# Side-chain changes in a minibinder for a Leptospiraceae lipoprotein

The target is a TIGR04454 family lipoprotein from a Leptospiraceae bacterium, or possibly one domain of it.

Target sequence: MKHLSLSILLLLAITVFNCKDQSVSSAECTPVVQSMLGNFGDMNPNATDEEKEKAKVMLTPVLQKECESGKYKLECLKSAKSIAELQNCKN

Starting binder: MEEVIEKILEQIKKESSNPDVKRVVRYAKYLVRLTKKSKNKKAVRRVLRRAIRIFRRILEEGSDKYAIEVKTAAFLAKNLSKILLPQA

In silico complex, binder last:
Amino acid sequence: MKHLSLSILLLLAITVFNCKDQSVSSAECTPVVQSMLGNFGDMNPNATDEEKEKAKVMLTPVLQKECESGKYKLECLKSAKSIAELQNCKN
Amino acid sequence: MEEVIEKILEQIKKESSNPDVKRVVRYAKYLVRLTKKSKNKKAVRRVLRRAIRIFRRILEEGSDKYAIEVKTAAFLAKNLSKILLPQA
């Protein structure tokens, strides 16, 4: 027997009101991620240019998803010099 | 490709004092050694598939639980595990 009561509907309504989430659009995050990857350029100083480009390609999806989460201050992300510094940009 | 990922993981480990980063990187190194040393391809595939599930769980279930450096390491380790997993 389903107990989809008034309480569950109320919880769903609260979620809908909060679904205007603080996420950031992909278009806003694209230049932010490129800035971060540019700042991270010395992560592997002995790497060839090809290896550095592969590293950027590999890191882009995870950094993009984190930026789009809305958990971080975008201007802070643009300035971060390492992945560890990104936690300092959390809201 | 796998060498680039290993280099990035090592750099993240050097830059972070987070013990979860150290665990992920050590696990990833173990997977690479296992793949190179073991002649039992079926066992290696099983271990790698389990590892992929573990890293995916960190990324999905640990959205707010793990710091970004842990999630970044897990993402890279998951991709490394997929590269190490031979196609049938």
């Amino acid at each position: 027997m389903k107990h989809l009561s008034l309480s569950i509907l109320l919880l769903l309504a609260i979620t809908v009101f909060n679904c205007k989430d603080q996420s950031v659009s992909s278009a806003e995050c694209t230049p932010v991620v490129q800035s971060m990857l540019g700042n991270f350029g010395d992560m592997n100083p002995n790497a060839t240019d090809e290896e550095k480009e592969k590293a950027k390609v590999m890191l882009t999806p995870v950094l993009q998803k984190e930026c789009e989460s809305g958990k971080y201050k975008l201007e802070c992300l643009k300035s971060a010099k390492s992945i560890a510094e990104l936690q300092n940009c959390k809201n | 490709m796998e060498e680039v990922i290993e280099k990035i993981l090592e750099q993240i480990k050097k830059e972070s004092s987070n013990p979860d980063v150290k665990r992920v990187v050590r696990y990833a190194k173990y997977l690479v050694r296992l793949t190179k040393k073991s002649k039992n391809k079926k066992a290696v595939r099983r271990v790698l598939r389990r590892a992929i599930r573990i890293f995916r769980r960190i990324l999905e279930e640990g959205s707010d639980k793990y710091a970004i450096e842990v999630k970044t390491a897990a993402f890279l380790a998951k991709n490394l595990s997929k590269i190490l997993l031979p196609q049938a």

All structures and effects described here came from computation, and none was measured in an experiment.

## The binder's first and fourth helices

The first candidate changed phenylalanine 75, in the binder's fourth helix, to methionine. The starting design had no reliable placement on the target, so Phe75 had no contacts to assign. The change was predicted to impair binding. Met75 could not be placed reliably either, leaving the reason unclear, and the starting design remained the parent.

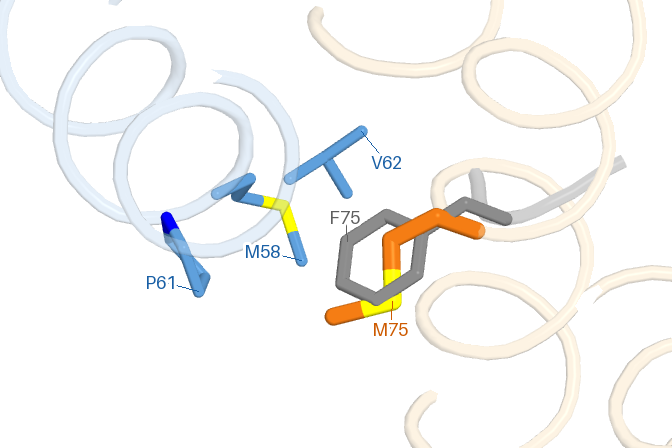
Phenylalanine 75 to methionine, with the old side chain in gray, the new one in orange, and target Met58, Pro61 and Val62 in blue. Only one of the repeated predictions is pictured each time, with dashes for its possible hydrogen bonds; some don't hold up in repeat predictions, and the text doesn't count them.

Next, isoleucine 5 in the binder's first helix, likewise without assignable contacts, became serine. This was a predicted gain, and the candidate became the parent. The binder now had a defined position on the target, although Ser5 only grazed target Met58. So faint a contact did not explain the gain, which may have been indirect.

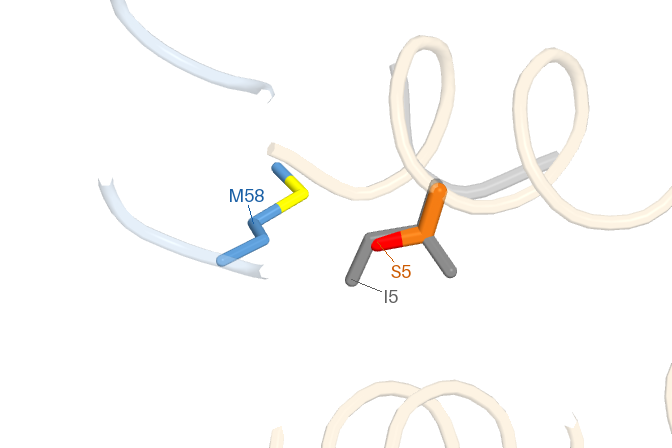
Isoleucine 5 to serine, with target Met58.

In this parent, binder Phe75 rested against target Pro61 and Val62. Changing phenylalanine 75 to histidine was predicted to be probably harmful, so the parent was kept. His75 still leaned on Val62 and hydrogen-bonded to the backbone of target Met58, but it lost Pro61. The polar ring may have been a poorer match for this hydrophobic patch, despite the new bond.

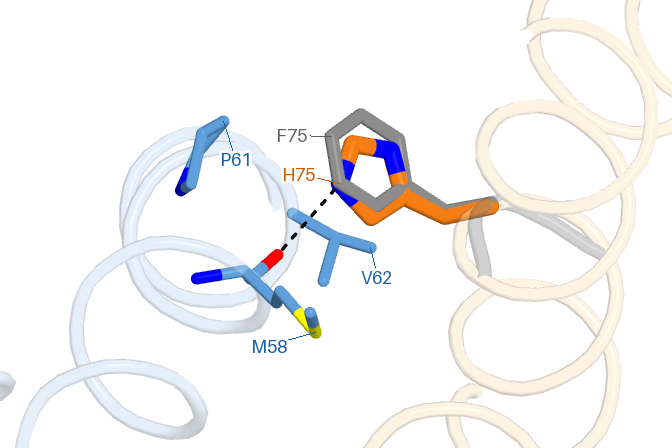
Phenylalanine 75 to histidine, with the old binder overlaid on the new pose and target Met58, Pro61 and Val62 shown.

Binder lysine 71 was then changed to glutamate. It had formed a salt bridge with target Glu66, while also lying near the like charge of the target's own Lys71. A large predicted loss followed, and the change was dropped. The binder no longer docked convincingly, plausibly because the attraction to Glu66 had turned into repulsion.

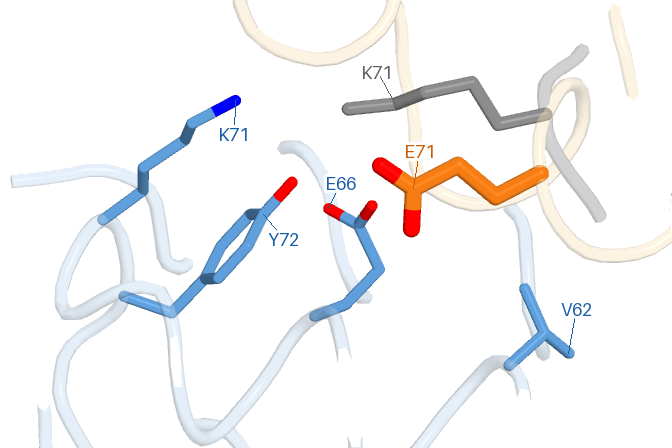
Lysine 71 to glutamate, overlaid on the parent's pose, with target Val62, Glu66, Lys71 and Tyr72.

Glutamate 15 of the binder's first helix, which only brushed target Ser82, Ile83 and Ala84, was changed to leucine. This was predicted to impair binding severely and was not retained. The model gave no dependable arrangement of the complex. A polar side chain may suit this rim position, but such light contacts did not account for the size of the loss.

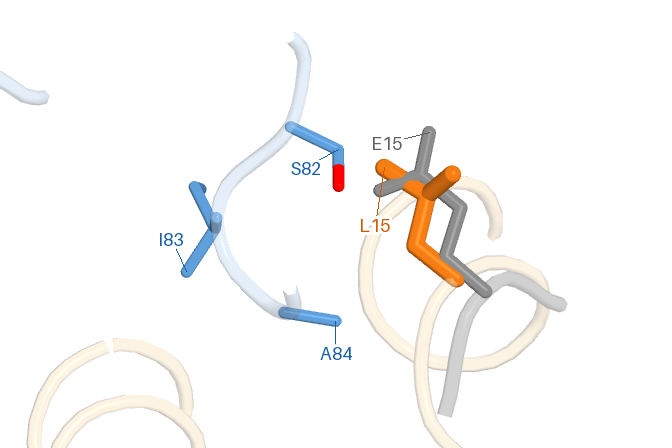
Glutamate 15 to leucine, overlaid on the parent's pose, with target Ser82, Ile83 and Ala84.

Another candidate changed binder threonine 72, which sat against target Ile83, to tyrosine. The prediction was strongly harmful, so the threonine stayed. The binder lost its defined position, perhaps because the large ring could not fit where the compact threonine had.

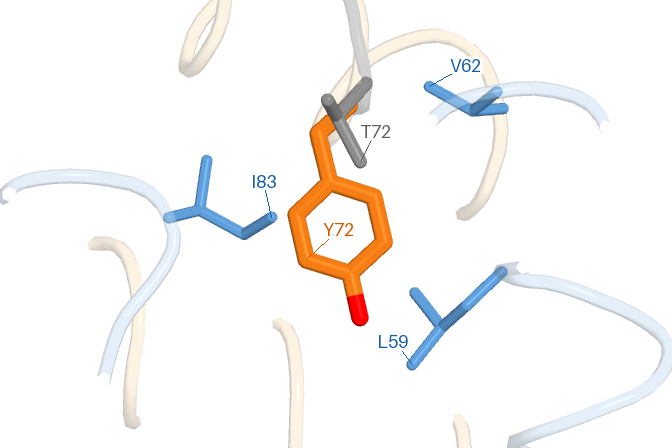
Threonine 72 to tyrosine, with target Leu59, Val62 and Ile83.

Lysine 7 in the binder's first helix, the salt-bridge partner of target Glu51, was changed to asparagine. Predicted binding suffered, and the parent stood. The placement became uncertain. Asparagine is shorter and neutral, so it presumably could not replace the charge pair.

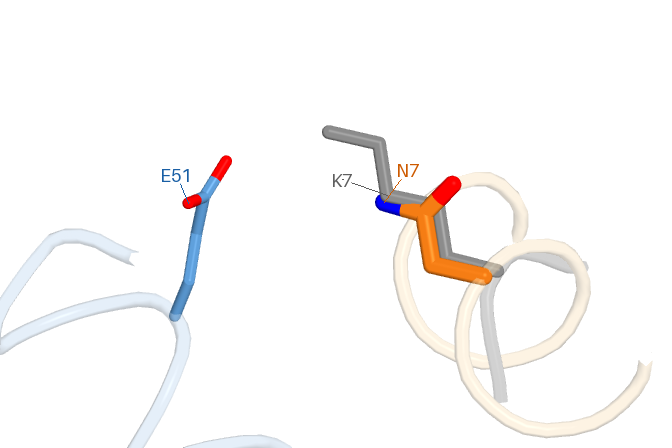
Lysine 7 to asparagine, with target Glu51.

Binder glutamate 69, in the fourth helix, made only glancing contact with target Ile83 and Gln87 before it was changed to tyrosine. The result was a large predicted loss, and the candidate was set aside. No trustworthy docking emerged. The rigid ring may have crowded the edge of the interface, though the contacts could not confirm this.

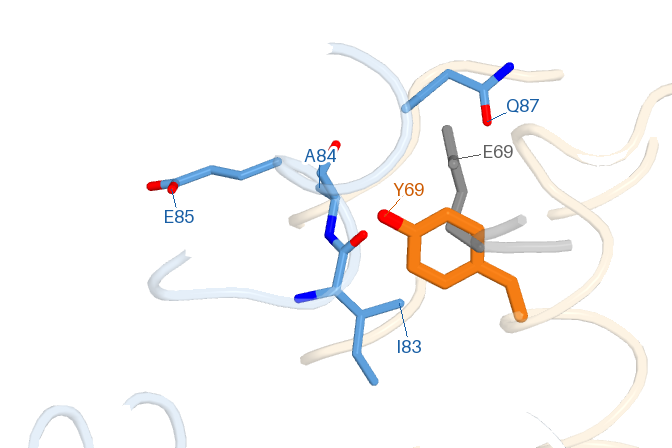
Glutamate 69 to tyrosine, overlaid on the parent's pose, with target Ile83, Ala84, Glu85 and Gln87.

## The loop before the fourth helix

Binder serine 63 was changed to lysine. The serine had hydrogen-bonded to target Lys71, with both side-chain and backbone atoms involved. The change was predicted to be harmful and was discarded. The complex became poorly defined, likely because a small hydrogen-bond acceptor had given way to a positive charge beside the target's lysine.

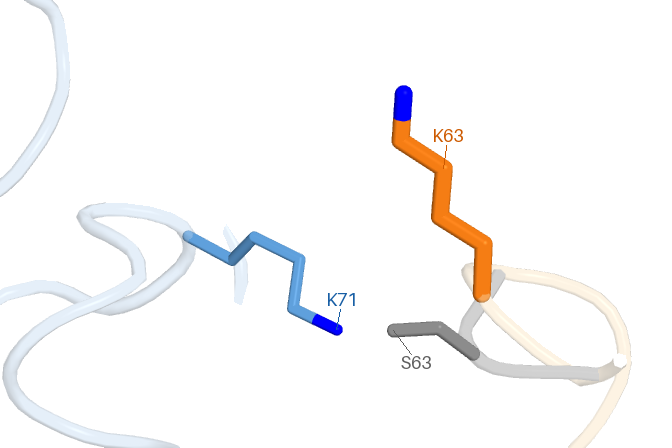
Serine 63 to lysine, with target Lys71.

## The contact at the binder's N-terminus

Valine 4, in the binder's first helix, was changed to tyrosine. The valine had nestled against target Glu51, Lys54 and Met58. This change was predicted to improve binding greatly, and the candidate became the parent.

Tyr4 gave up Met58 but still lay against Glu51 and Lys54, and it added a hydrogen bond to target Glu50. Tyrosine probably suited this charged stretch because its ring can cover the hydrocarbon parts of long side chains while its hydroxyl reaches a polar partner. Packing shifted elsewhere too: binder Ile8, Lys71 and Thr72 gained contact with target Leu59, Glu66 and Val62, respectively, while binder Met1 left target Lys54. The whole binder appeared to have seated itself better.

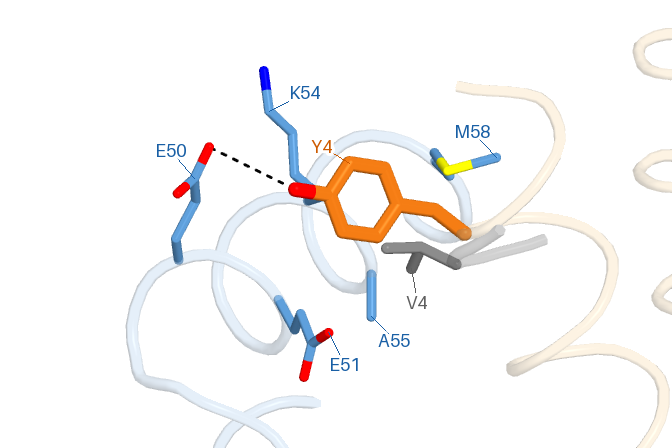
Valine 4 to tyrosine, with target Glu50, Glu51, Lys54, Ala55 and Met58.

## Along the fourth helix and its loop

With Tyr4 in place, binder phenylalanine 75, still covering target Pro61 and Val62, was changed to alanine. This was predicted to be very harmful, and Phe75 was kept. Ala75 scarcely reached Val62. Binder Lys7 also lost its salt bridge to target Glu51, and binder Ile8 came away from target Ala55 and Leu59. New contacts, from binder Met1, Ile68 and Thr72 to target Lys54, Leu63 and Leu59 respectively, did not compensate. Removing the ring seemingly let the binder shift into a poorer fit.

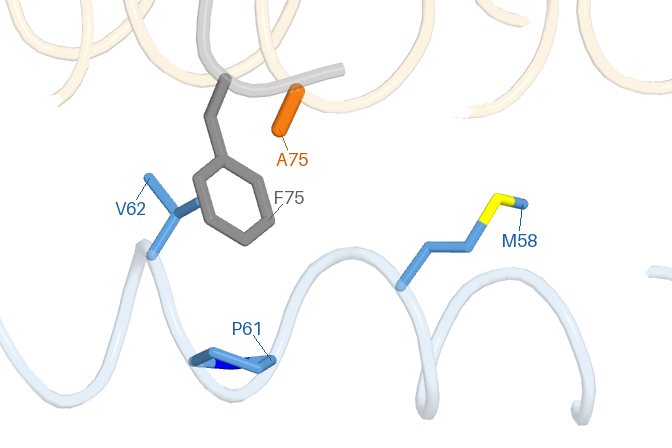
Phenylalanine 75 to alanine, with target Met58, Pro61 and Val62.

Binder glutamate 69, now skimming target Ile83, Ala84 and Gln87, was changed to glutamine. The change was predicted to be harmless but brought no gain, so the parent stayed. Gln69 still touched Ile83 and Gln87 lightly. Taken with the tyrosine result, this suggested that size and shape mattered more here than charge.

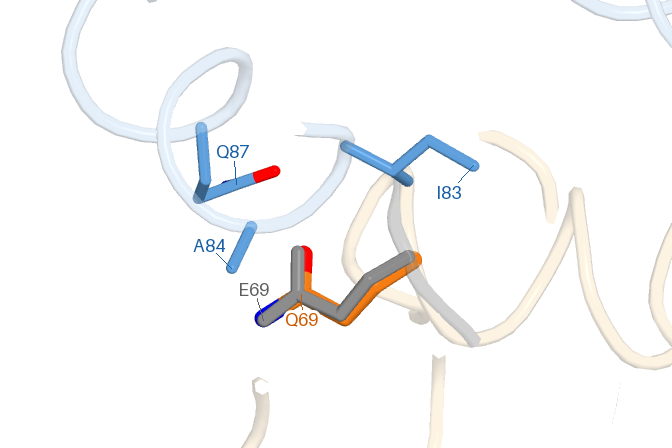
Glutamate 69 to glutamine, with target Ile83, Ala84 and Gln87.

In the binder's loop, aspartate 64 formed a salt bridge with target Lys71, and the next candidate changed it to threonine. Predicted binding fell sharply, and the aspartate was retained. Thr64 had no consistent contact with the target, which pointed to the negative charge as the loop's means of gripping the lysine.

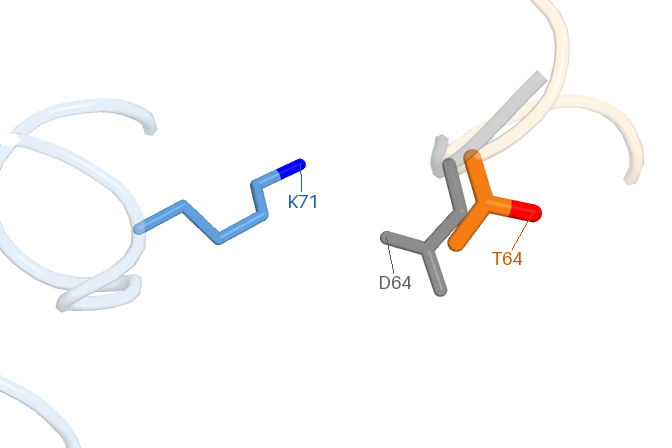
Aspartate 64 to threonine, with target Lys71.

Binder phenylalanine 75 was also changed to leucine, again at its site over target Pro61 and Val62. This gave a large predicted loss and was not adopted. The binder could no longer be positioned with confidence. Since methionine, histidine, alanine and leucine all ranked lower, histidine less certainly, the patch seemed to favor a broad, nonpolar ring over hydrophobicity or aromaticity alone.

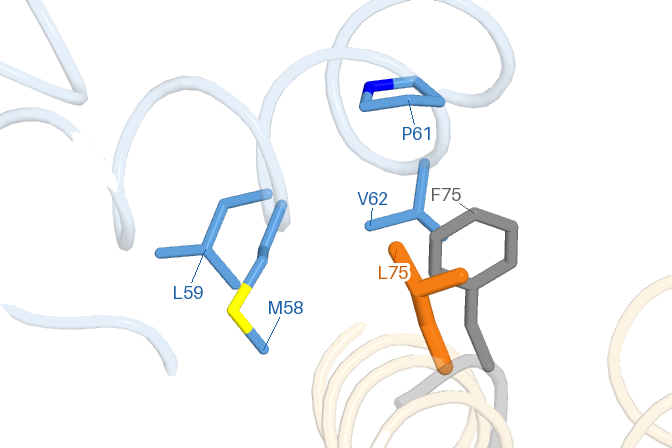
Phenylalanine 75 to leucine, with target Met58, Leu59, Pro61 and Val62.

Binder lysine 71 was changed to leucine. The lysine had both lain along target Glu66 and paired with its charge, still close to target Lys71. The change was predicted to impair binding heavily, leaving the parent in place. The docking became unreliable. Both neutral leucine and acidic glutamate had removed the nearby like charge, so the salt bridge was apparently worth more than that repulsion cost.

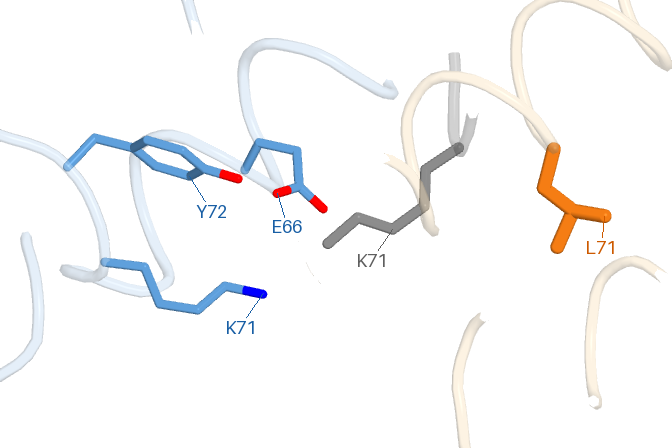
Lysine 71 to leucine, overlaid on the parent's pose, with target Glu66, Lys71 and Tyr72.

Binder threonine 72, by now touching target Val62 as well as Ile83, was changed to isoleucine. This was predicted to be helpful, and the candidate became the parent. Ile72 kept both contacts and reached target Leu63. Isoleucine shares threonine's branched shape but is nonpolar and a little larger, so it likely filled this hydrophobic site without the crowding suspected for tyrosine.

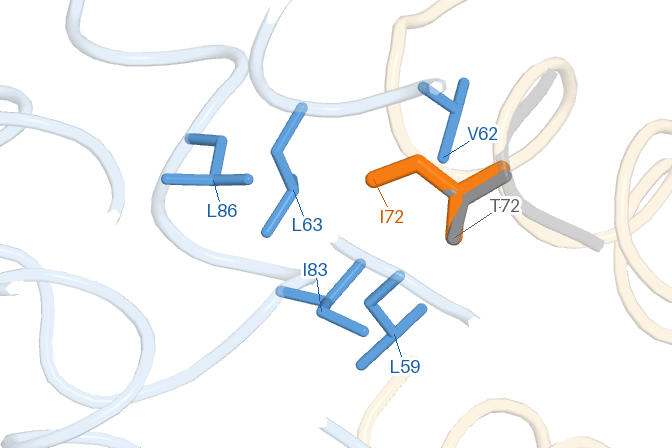
Threonine 72 to isoleucine, with target Leu59, Val62, Leu63, Ile83 and Leu86.

Farther along the same helix, binder lysine 82, which had no lasting contact with the target, was changed to leucine. The predicted effect was neutral, and the change was not carried forward. Leu82 did not engage the target either, as would be expected of a position outside the interface.

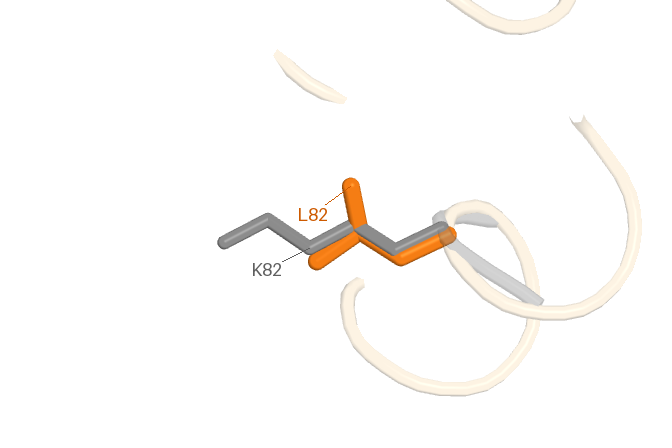
Lysine 82 to leucine, with no target residue near enough to be drawn.

## The interface as a whole

The best design combined isoleucine 5 to serine, valine 4 to tyrosine and threonine 72 to isoleucine. It was predicted to bind far better than the starting design, with a confidently modelled interface.

Final binder: MEEYSEKILEQIKKESSNPDVKRVVRYAKYLVRLTKKSKNKKAVRRVLRRAIRIFRRILEEGSDKYAIEVKIAAFLAKNLSKILLPQA

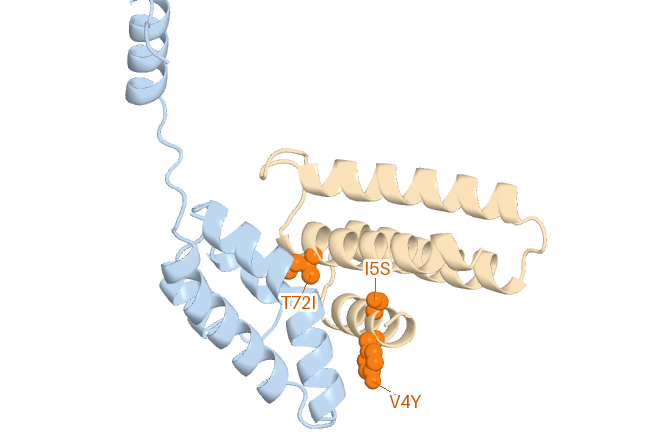
The final complex, with the target in pale blue, the binder in pale orange and the side chains that differ from the start as orange spheres.

The predictions favored a hydrophobic center, with binder Phe75 over target Pro61 and Val62, and a compact, branched Ile72 against target Val62, Leu63 and Ile83. Several untested binder residues extended the packing: Ile8 on target Ala55 and Met58, Ile12 on Ile83, Leu76 on Met58 and Leu59, Ala67 on Gln87, and Ile68 among Glu66, Tyr72, Leu86 and Gln87.

Around that center, they favored polar complementarity. Binder Tyr4 hydrogen-bonded to target Glu50, while binder Lys7 and Lys71 paired with target Glu51 and Glu66. In the loop, binder Ser63 accepted a hydrogen bond from target Lys71, and binder Asp64, earlier paired with that same lysine, bridged to target Lys90 in the final model.

The changes to avoid, according to the predictions, were breaking those charge pairs, replacing Phe75, and putting tyrosine at binder position 69 or 72, lysine at 63 or leucine at 15. Serine was preferred to isoleucine at position 5 for no evident reason, while glutamine at 69 and leucine at 82 were tolerated without benefit.